The target was the NadR/Ttd14 AAA domain-containing protein from Bacteroidia.

Target sequence: MAEKIKHIVITGPESTGKTELARGLAEHFQTTWVPEYARSYVENLGRPYTRKDVETIARHQLLQEKEFQAKAQNGFLFFDTWLIITKIWFEVVYGECPDWVKEHISQSPIDLFLVCDTDLPWIPDSVRENGGEKRDELMEMYCREIESFGFPYAIVSGSGKARLNNALKFIHEKL

Starting binder sequence: MSERERRRREAYALAIALLALMRNNRDDSRSRKAARIRRRLQELFKGNPEEFEEFAYEFLLLFF

Co-folded model of the target and the binder:
Amino acid sequence: MAEKIKHIVITGPESTGKTELARGLAEHFQTTWVPEYARSYVENLGRPYTRKDVETIARHQLLQEKEFQAKAQNGFLFFDTWLIITKIWFEVVYGECPDWVKEHISQSPIDLFLVCDTDLPWIPDSVRENGGEKRDELMEMYCREIESFGFPYAIVSGSGKARLNNALKFIHEKL
Amino acid sequence: MSERERRRREAYALAIALLALMRNNRDDSRSRKAARIRRRLQELFKGNPEEFEEFAYEFLLLFF
Repeated sequence: MAEKIKHIVITGPESTGKTELARGLAEHFQTTWVPEYARSYVENLGRPYTRKDVETIARHQLLQEKEFQAKAQNGFLFFDTWLIITKIWFEVVYGECPDWVKEHISQSPIDLFLVCDTDLPWIPDSVRENGGEKRDELMEMYCREIESFGFPYAIVSGSGKARLNNALKFIHEKL
Repeated sequence: MSERERRRREAYALAIALLALMRNNRDDSRSRKAARIRRRLQELFKGNPEEFEEFAYEFLLLFF
């Protein structure tokens, strides 16, 4: 009998904290986590990426899910980022997203998104100054995207062990 | 502020506006507005489509 596995996505800007949080949660629950794939693919590509590369990334993310579900233990599987970002990538750059990507997102059993709330240092100062509202709007829009698929989320603050403890609290509260 | 910084600032504002229109909603009016915003984003990087793709990737790193 297959044990019901809770799928928890860790998302937010690439800082050392996001991947560390996913790993720390997996260690805490003695299970595994799905590593982020897109960054390593693009950074090792050696040429400008194309739409076909984004499709390759999306397909790989599906294979990772299947592979890591087989490795998951103790009722939990964690993801360092997930397919919803790849959907946004398609839409921003190409103006459309393949139906199979959207369909998979809609039918996926994600139980919780943990959205890391860090200062976004790559946002230009002019956006930050004039757009404290725009930074908040960006966070709200991403959370609304998650909500539009019916996924619950929590915003996780802090760093290191404090962030891990905050994440554990939300997991216990929401699941 | 340099021209590169000005371009990047405007690109970020347009990308945020584009995300606001890309909710899972099939309104034709919103789709046409999104298309206009995407074209304006591309125009900011006119003659350098690789720079636009590079910007889009950097912007999306907010979510990776």

All structures and effects on binding described here are predictions from evaluating modelled complexes, not measurements.

The first mutant carried R38H, in helix 2 of the binder. The arginine had hydrogen-bonded to the backbone of target E91 and V92 and rested against G95. This mutant ranked far higher than the start and became the running best. The histidine bonded to the backbone of target V92, V93 and G95 and packed against V93, Y94 and G95. A compact polar ring probably fitted this helix end, with its exposed backbone groups, more closely than a long, flexible arginine.

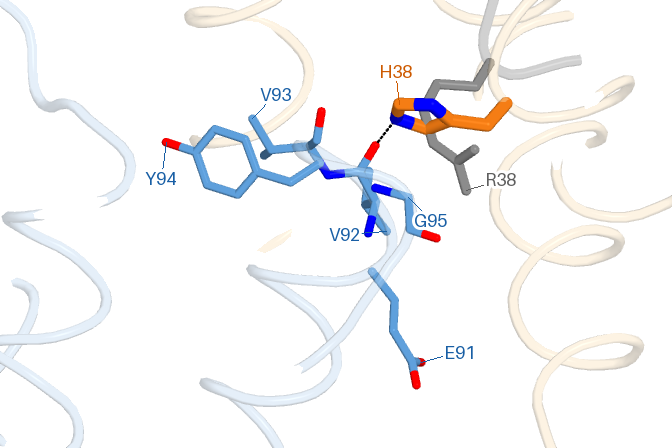
R38H beside target E91 to G95, with the old side chain in gray, the new one in orange and target residues in blue. Dashes in these pictures mark polar contacts in a single prediction; the text follows the consensus of the predictions, so the two can differ.

Mutant 2 combined Y12L in helix 1 with F52A, A56I and L60K in helix 3. Y12 had touched target L138, F52 had leaned on V93, A56 had only grazed that area, and L60 had sat against I88 and W89. Predicted binding was much worse. L12 kept its partner and I56 reached target V93, but A52 lost contact and K60 retained only W89. Removing an aromatic ring and bringing a charge to a greasy surface were both plausible costs.

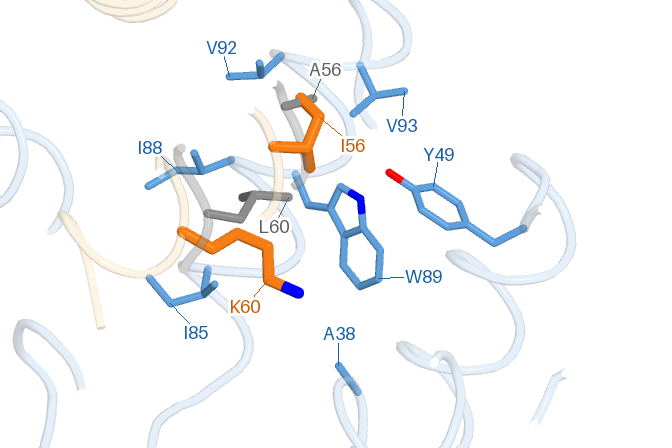
L60K and A56I near target I88, W89, V92 and V93.

Next came I16R in helix 1 and L62I in the C-terminal tail. I16 had packed against target E137 and M141, and L62 against P13 and L138. The pair was predicted to be strongly deleterious. R16 formed a salt bridge with target E140 but left M141, while I62 traded P13 for L120. Binder L60 also slipped off target I88, so an exposed salt bridge may have been poor compensation for disturbed packing.

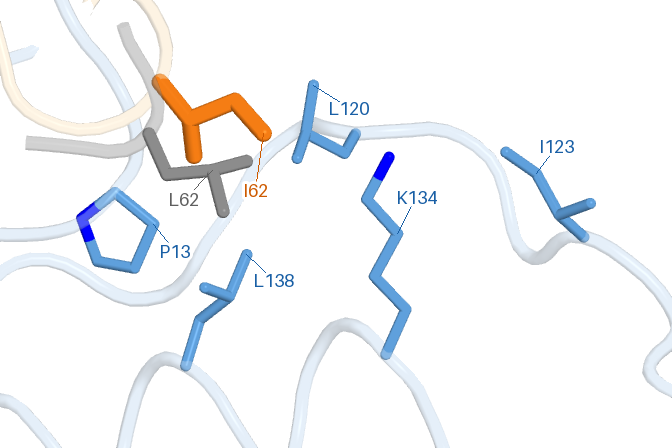
L62I among target P13, L120 and L138.

In mutant 4, M22I replaced a helix 1 residue lying on target E91 and G95, and E58Q replaced a helix 3 residue with no lasting target contact. The result was predicted to be neutral, and the running best stayed. I22 still touched target E91 and Q58 remained free, suggesting that neither the reach of M22 to G95 nor the charge at 58 mattered much.

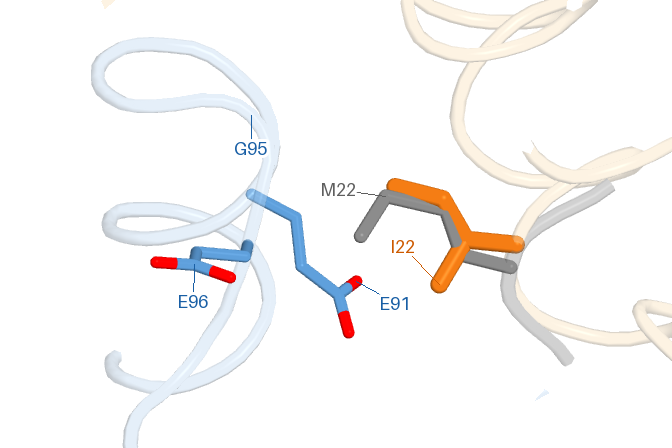
M22I beside target E91 and G95.

Mutant 5 brought together L21I, H38R, L61S and F64M. L21 had been clear of the target, H38 had held the V92 to G95 stretch, L61 had touched R39, and F64 had packed on E36, A38, I85 and W89. It ranked lower. I21 stayed clear, M64 kept the same partners, and the backbone of S61 bonded to target R39. R38 returned to its original contacts, and because this undid the earlier gain, it was the likeliest cause.

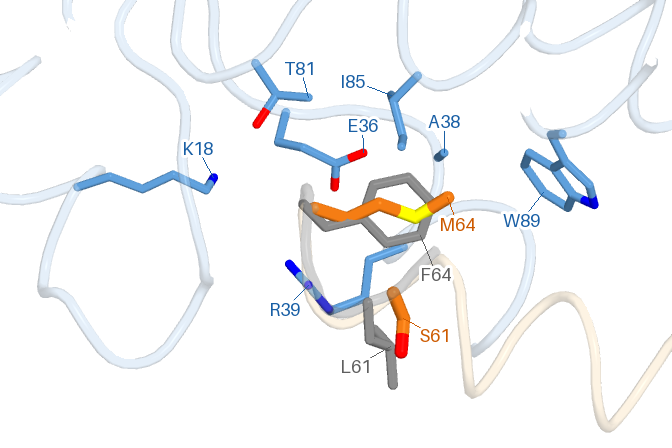
F64M and L61S near target E36, A38, R39, I85 and W89.

The changes in mutant 6 were L19R, F55M, A56Y and E58N. L19, in helix 1, had nestled among target I88, E91, V92 and M141; A56 had brushed Y49, V92 and V93; and F55 and E58 had no regular partners. This mutant ranked far lower, and no reliable bound arrangement emerged. A charge in the largely nonpolar site of L19, or a bulky ring in place of A56, could have prevented a fit, though no contacts were available to show it.

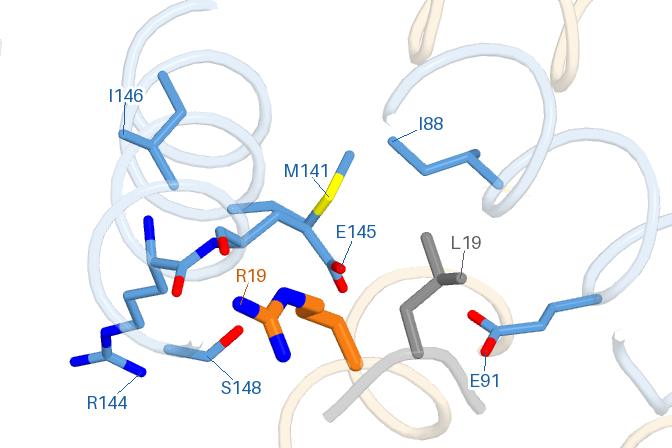
L19R, laid onto the earlier design's pose, near target I88, E91 and M141.

Mutant 7 carried R8K, L18R, L19V and Y57F. R8 had been away from the interface, L18 had skimmed target E91 and V92, L19 had filled the site just described, and Y57 had touched V42. It was predicted to bind much worse. K8 stayed away, F57 kept target V42, and R18 bonded to the backbone of G95. V19 touched target M141 and E145 but no longer I88, E91 or V92, and binder M22 and H38 lost contacts too. Valine may have been too short to span the site.

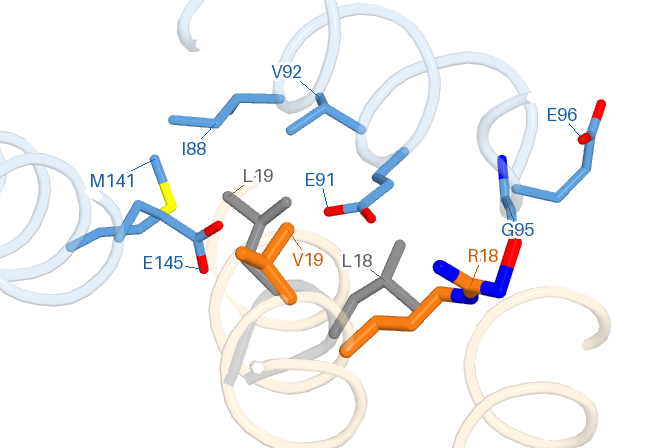
L19V and L18R near target I88, E91, V92, G95 and M141.

Mutant 8 paired E53N in helix 3 with L62E in the tail. E53 had made only glancing contact with target P48 and Y49, while L62 had packed on P13 and L138. The pair was predicted to be beneficial, and both changes entered the running best. N53 settled against target Y49, hydrogen-bonding through both its backbone and its side chain, whereas E62 merely brushed P13. The short amide's fit to the target loop was the more visible explanation, although neither change was tested alone.

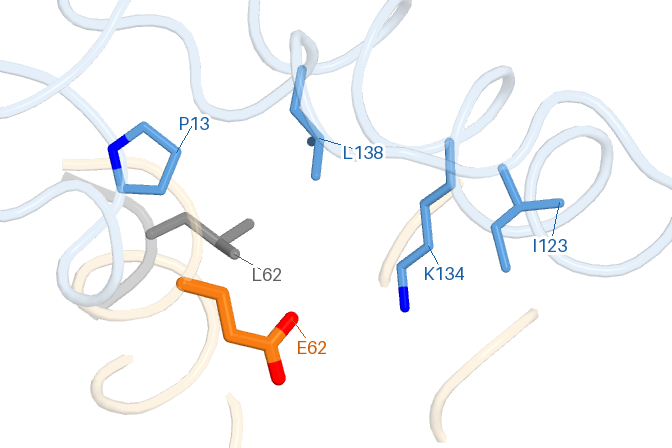
L62E near target P13, K134 and L138.

L60H and F63M followed, replacing the binder's contacts with target I88 and W89 and with L138, respectively. The ranking was essentially unchanged, and neither was kept. H60 packed against target I85 and W89, while M63 found no stable partner. Binder F55 and A56 gained contacts with target V92, which may have offset the losses.

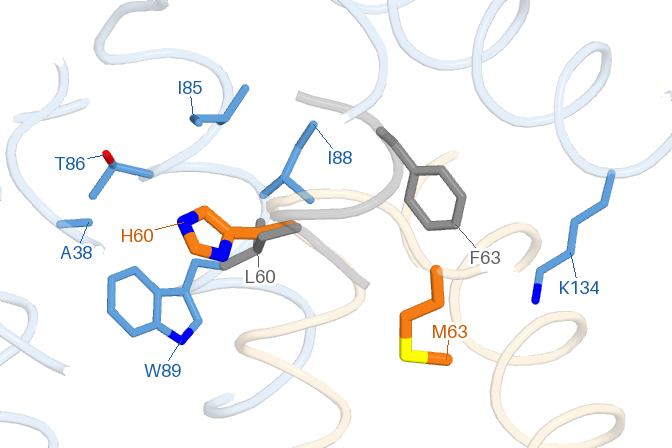
F63M and L60H, with the old binder laid onto the new pose, near target I85, I88 and W89.

Mutant 10 made two changes in helix 3: F55L, at a residue without a persistent target contact, and L61D, at one that had grazed target E14 and R39. It was predicted to bind worse. L55 remained free. D61 formed a salt bridge with target R39 but also lay close to E43, and binder N53 lost its bond to the backbone of target Y49. Repulsion between the acids and that lost bond may have outweighed the new ion pair.

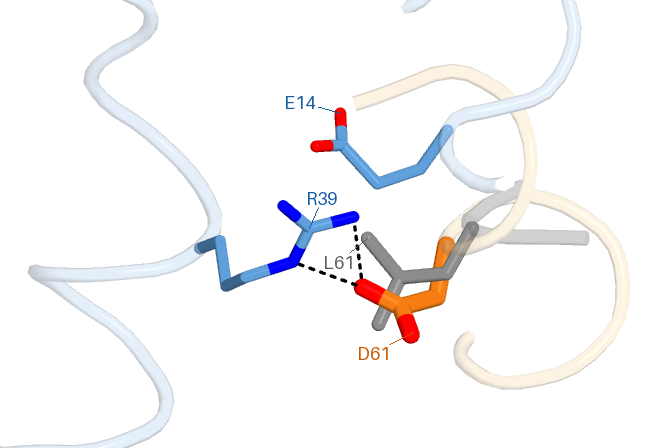
L61D beside target E14 and R39.

In mutant 11 the changes were I16V, Y57R, E62R and F63Y. I16 had rested on target M141, Y57 on V42 and W89, and F63 on L138, with E62 just reaching P13. The set was predicted to be deleterious. V16 kept its partner, R62 touched target L138, and Y63 added I85, Y142 and a backbone bond to T81. R57 gained a salt bridge with target E43 but gave up W89. Losing that aromatic packing was one possible cost, but the contacts did not clearly explain the result.

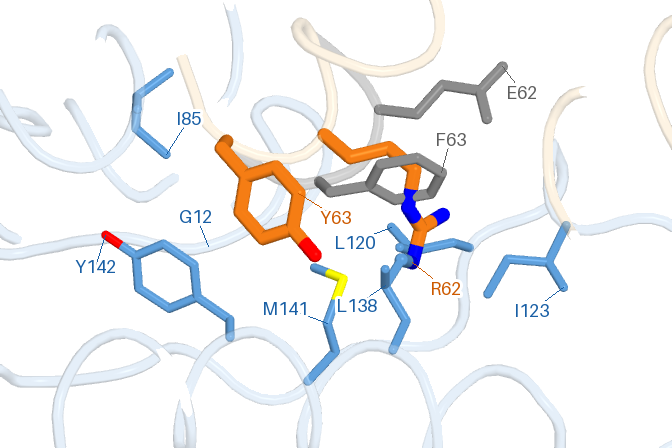
F63Y and E62R, with the old binder laid onto the new pose, near target I85, L138 and Y142.

Mutant 12 combined H38I, E50W, F59I and L60F. H38 had bonded to the target backbone around V93, E50 had touched P48, F59 had covered V92, L138 and M141, and L60 had met I88 and W89. The ranking dropped sharply, and the complex could not be modelled with confidence. Isoleucine cannot make histidine's side-chain hydrogen bonds, and the reshaped helix 3 may also have fitted poorly.

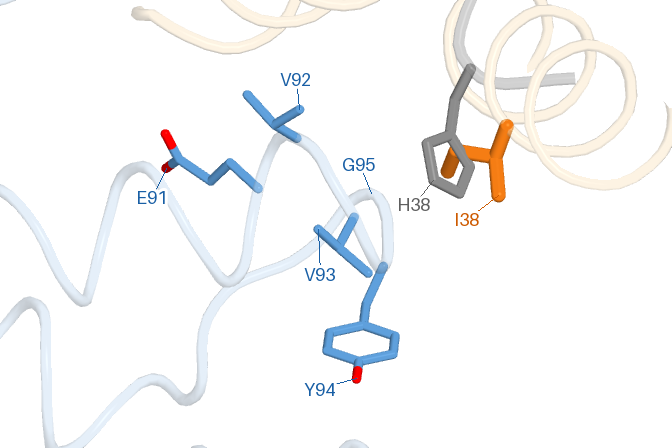
H38I beside target E91 to G95.

A15E, R23Q, F59S and F64D made up mutant 13. A15 had touched target V92, R23 had lain along R144, E145 and S148 with a salt bridge to E145, F59 had covered V92, L138 and M141, and F64 had met I85. Much worse binding was predicted, and the binder shifted on the target. E15 and Q23 made only faint contacts, the backbone of S59 bonded to target K134, and D64 turned to S15 and R128. Stripping out both aromatic rings and a salt bridge probably left too little to hold the original position.

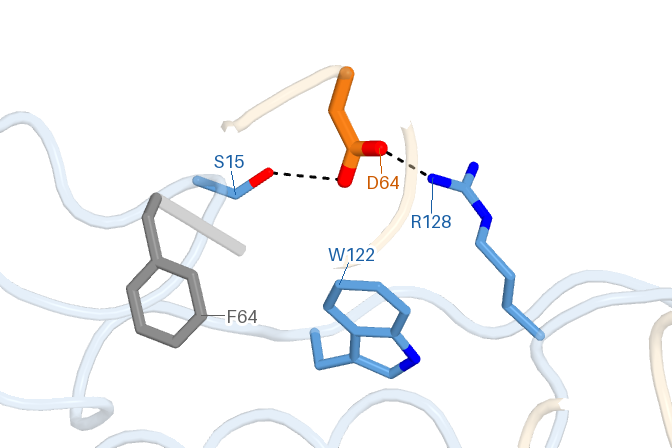
F64D, with the old binder laid onto the new pose, near target S15, W122 and R128.

Mutant 14 carried H38R and N53A, at the residues that had hydrogen-bonded to the target's V92 to G95 stretch and to Y49. It ranked far below the running best. R38 bonded only to the backbone of target E91. A53 kept its packing and backbone bond to target Y49 but had no amide for the side-chain bond. Both polar anchors appeared weakened, and the arginine alone might have accounted for much of the drop.

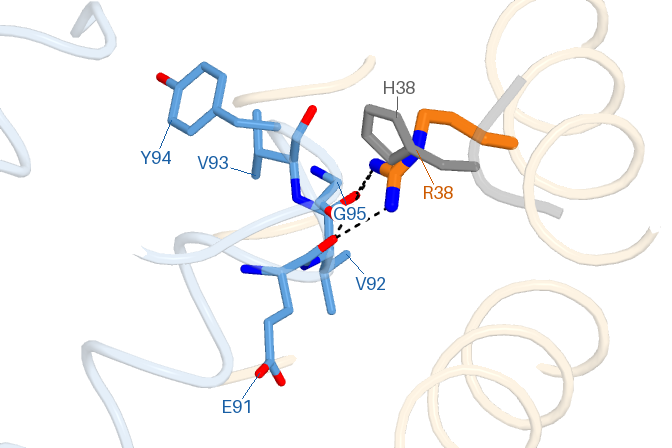
H38R beside target E91 to G95.

Mutant 15 joined Y12E and E58N with L61S and F64M. Y12 had packed on target K134, E58 had been free, L61 had skimmed E14 and R39, and F64 had touched I85. This mutant was predicted to bind better and became the running best with all four changes. E12 stayed against target K134, a suitable neighbour for an acid, and N58 remained free. The backbones of S61 and M64 bonded to target R39, and M64 also bonded to K18 and packed on E36, I85 and W89. With binder E62 now bonding to target S15, the tail seemed better seated. L61S and F64M had also appeared in mutant 5, where H38R may have masked a benefit.

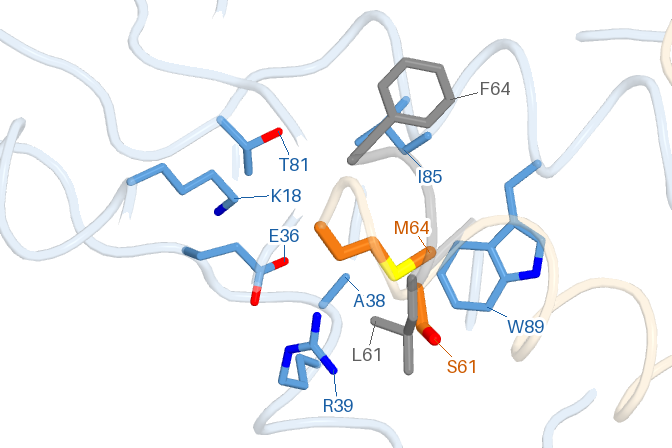
F64M and L61S, with the old binder laid onto the new pose, near target K18, E36, R39, I85 and W89.

Mutant 16 introduced L18I and H38R. L18 had lightly touched target E91 and V92, while H38 had bonded to the backbone of V92, V93 and G95. These changes were predicted to be strongly deleterious. I18 made no lasting contact, and R38 bonded to target E91 and V92 instead. As with every return to arginine, binder A15 left target V92 and binder L19 left target E91, suggesting that histidine also helped helix 1 sit properly.

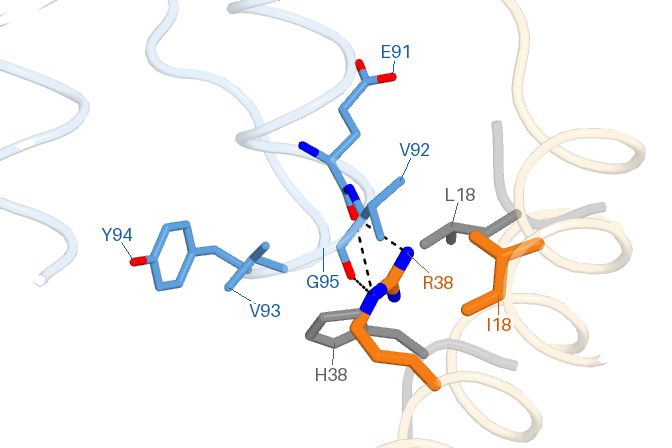
H38R and L18I beside target E91 to G95.

In mutant 17, F52S and L60P altered helix 3, where F52 had packed on target V93 and L60 on I85, I88 and W89. It ranked much lower. S52 lost contact, P60 only grazed target I85, and binder E62 lost a bond to target S15. Both changes removed nonpolar packing, and proline may also have distorted the helix leading into the tail.

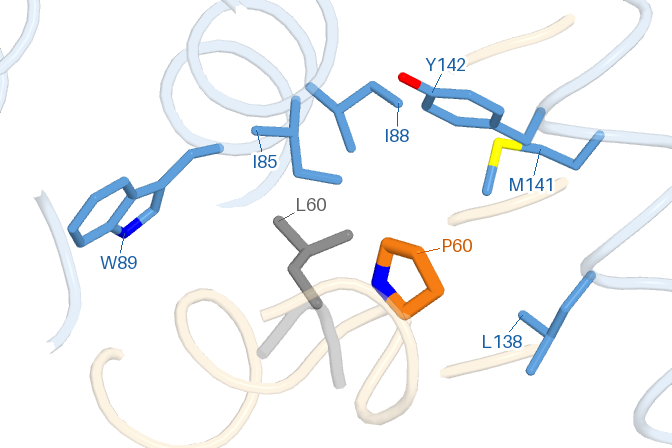
L60P near target I85, I88 and W89.

Mutant 18 carried L18K, M22L, R23S and H38I. L18 had brushed target E91 and V92, M22 had lain on E91 and G95, R23 had paired with E145, and H38 had bonded to the backbone around V93. Its predicted binding was far worse. K18, L22 and S23 of the binder were all out of steady contact, and I38 touched target V92 and G95 without hydrogen bonds. Losing those bonds together with the salt bridge was the likely reason.

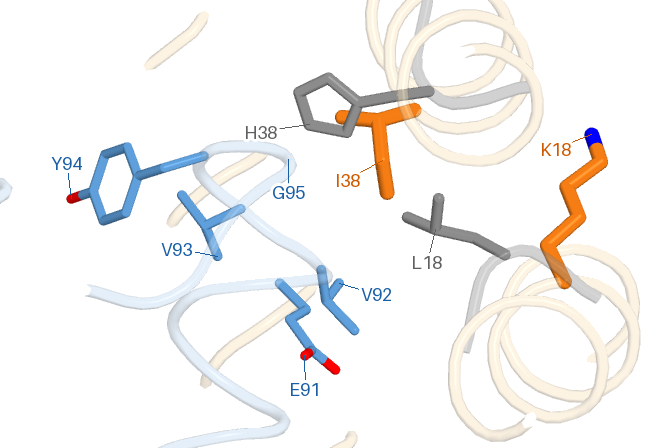
H38I and L18K beside target E91 to G95.

The overall best was mutant 15, which carried Y12E, R38H, E53N, E58N, L61S, L62E and F64M. It ranked far higher than the start, and its interface was predicted with confidence.

Final binder sequence: MSERERRRREAEALAIALLALMRNNRDDSRSRKAARIHRRLQELFKGNPEEFNEFAYNFLSEFM

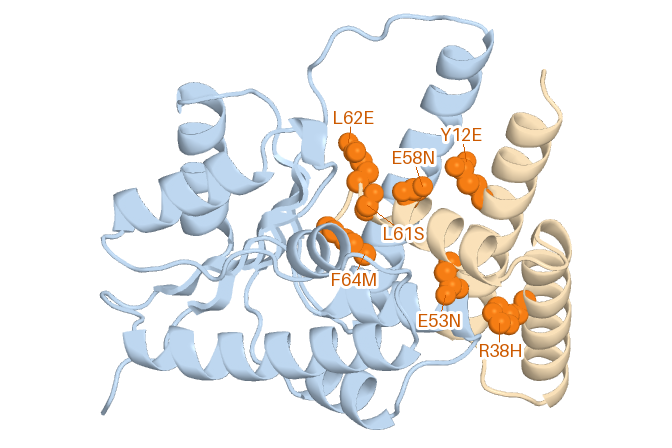
The whole final complex, with the target in pale blue, the binder in pale orange and side chains that differ from the start as orange spheres.

The predictions favored, most clearly, histidine at binder position 38, bonding to the backbone of target V92, V93 and G95. It was the only change tested alone, and every mutant that replaced it ranked lower. The other preferences were inferred from combined changes. The target's nonpolar surface around I85, I88, W89, V92, V93, L138 and M141 appeared to want leucine at binder position 19, aromatic rings at 52, 57 and 59, and leucine at 60, where histidine was also tolerated. At the edges, the models favored binder N53 against target Y49, binder R23 paired with target E145, and a tail in which S61, E62 and M64 hydrogen-bonded to target S15, K18 and R39.

The predictions argued against arginine or isoleucine at binder position 38, charged or much smaller residues in the nonpolar patch, proline at 60, and an acid at 61 near target E43. New salt bridges did not rescue mutants that lost packing or backbone hydrogen bonds.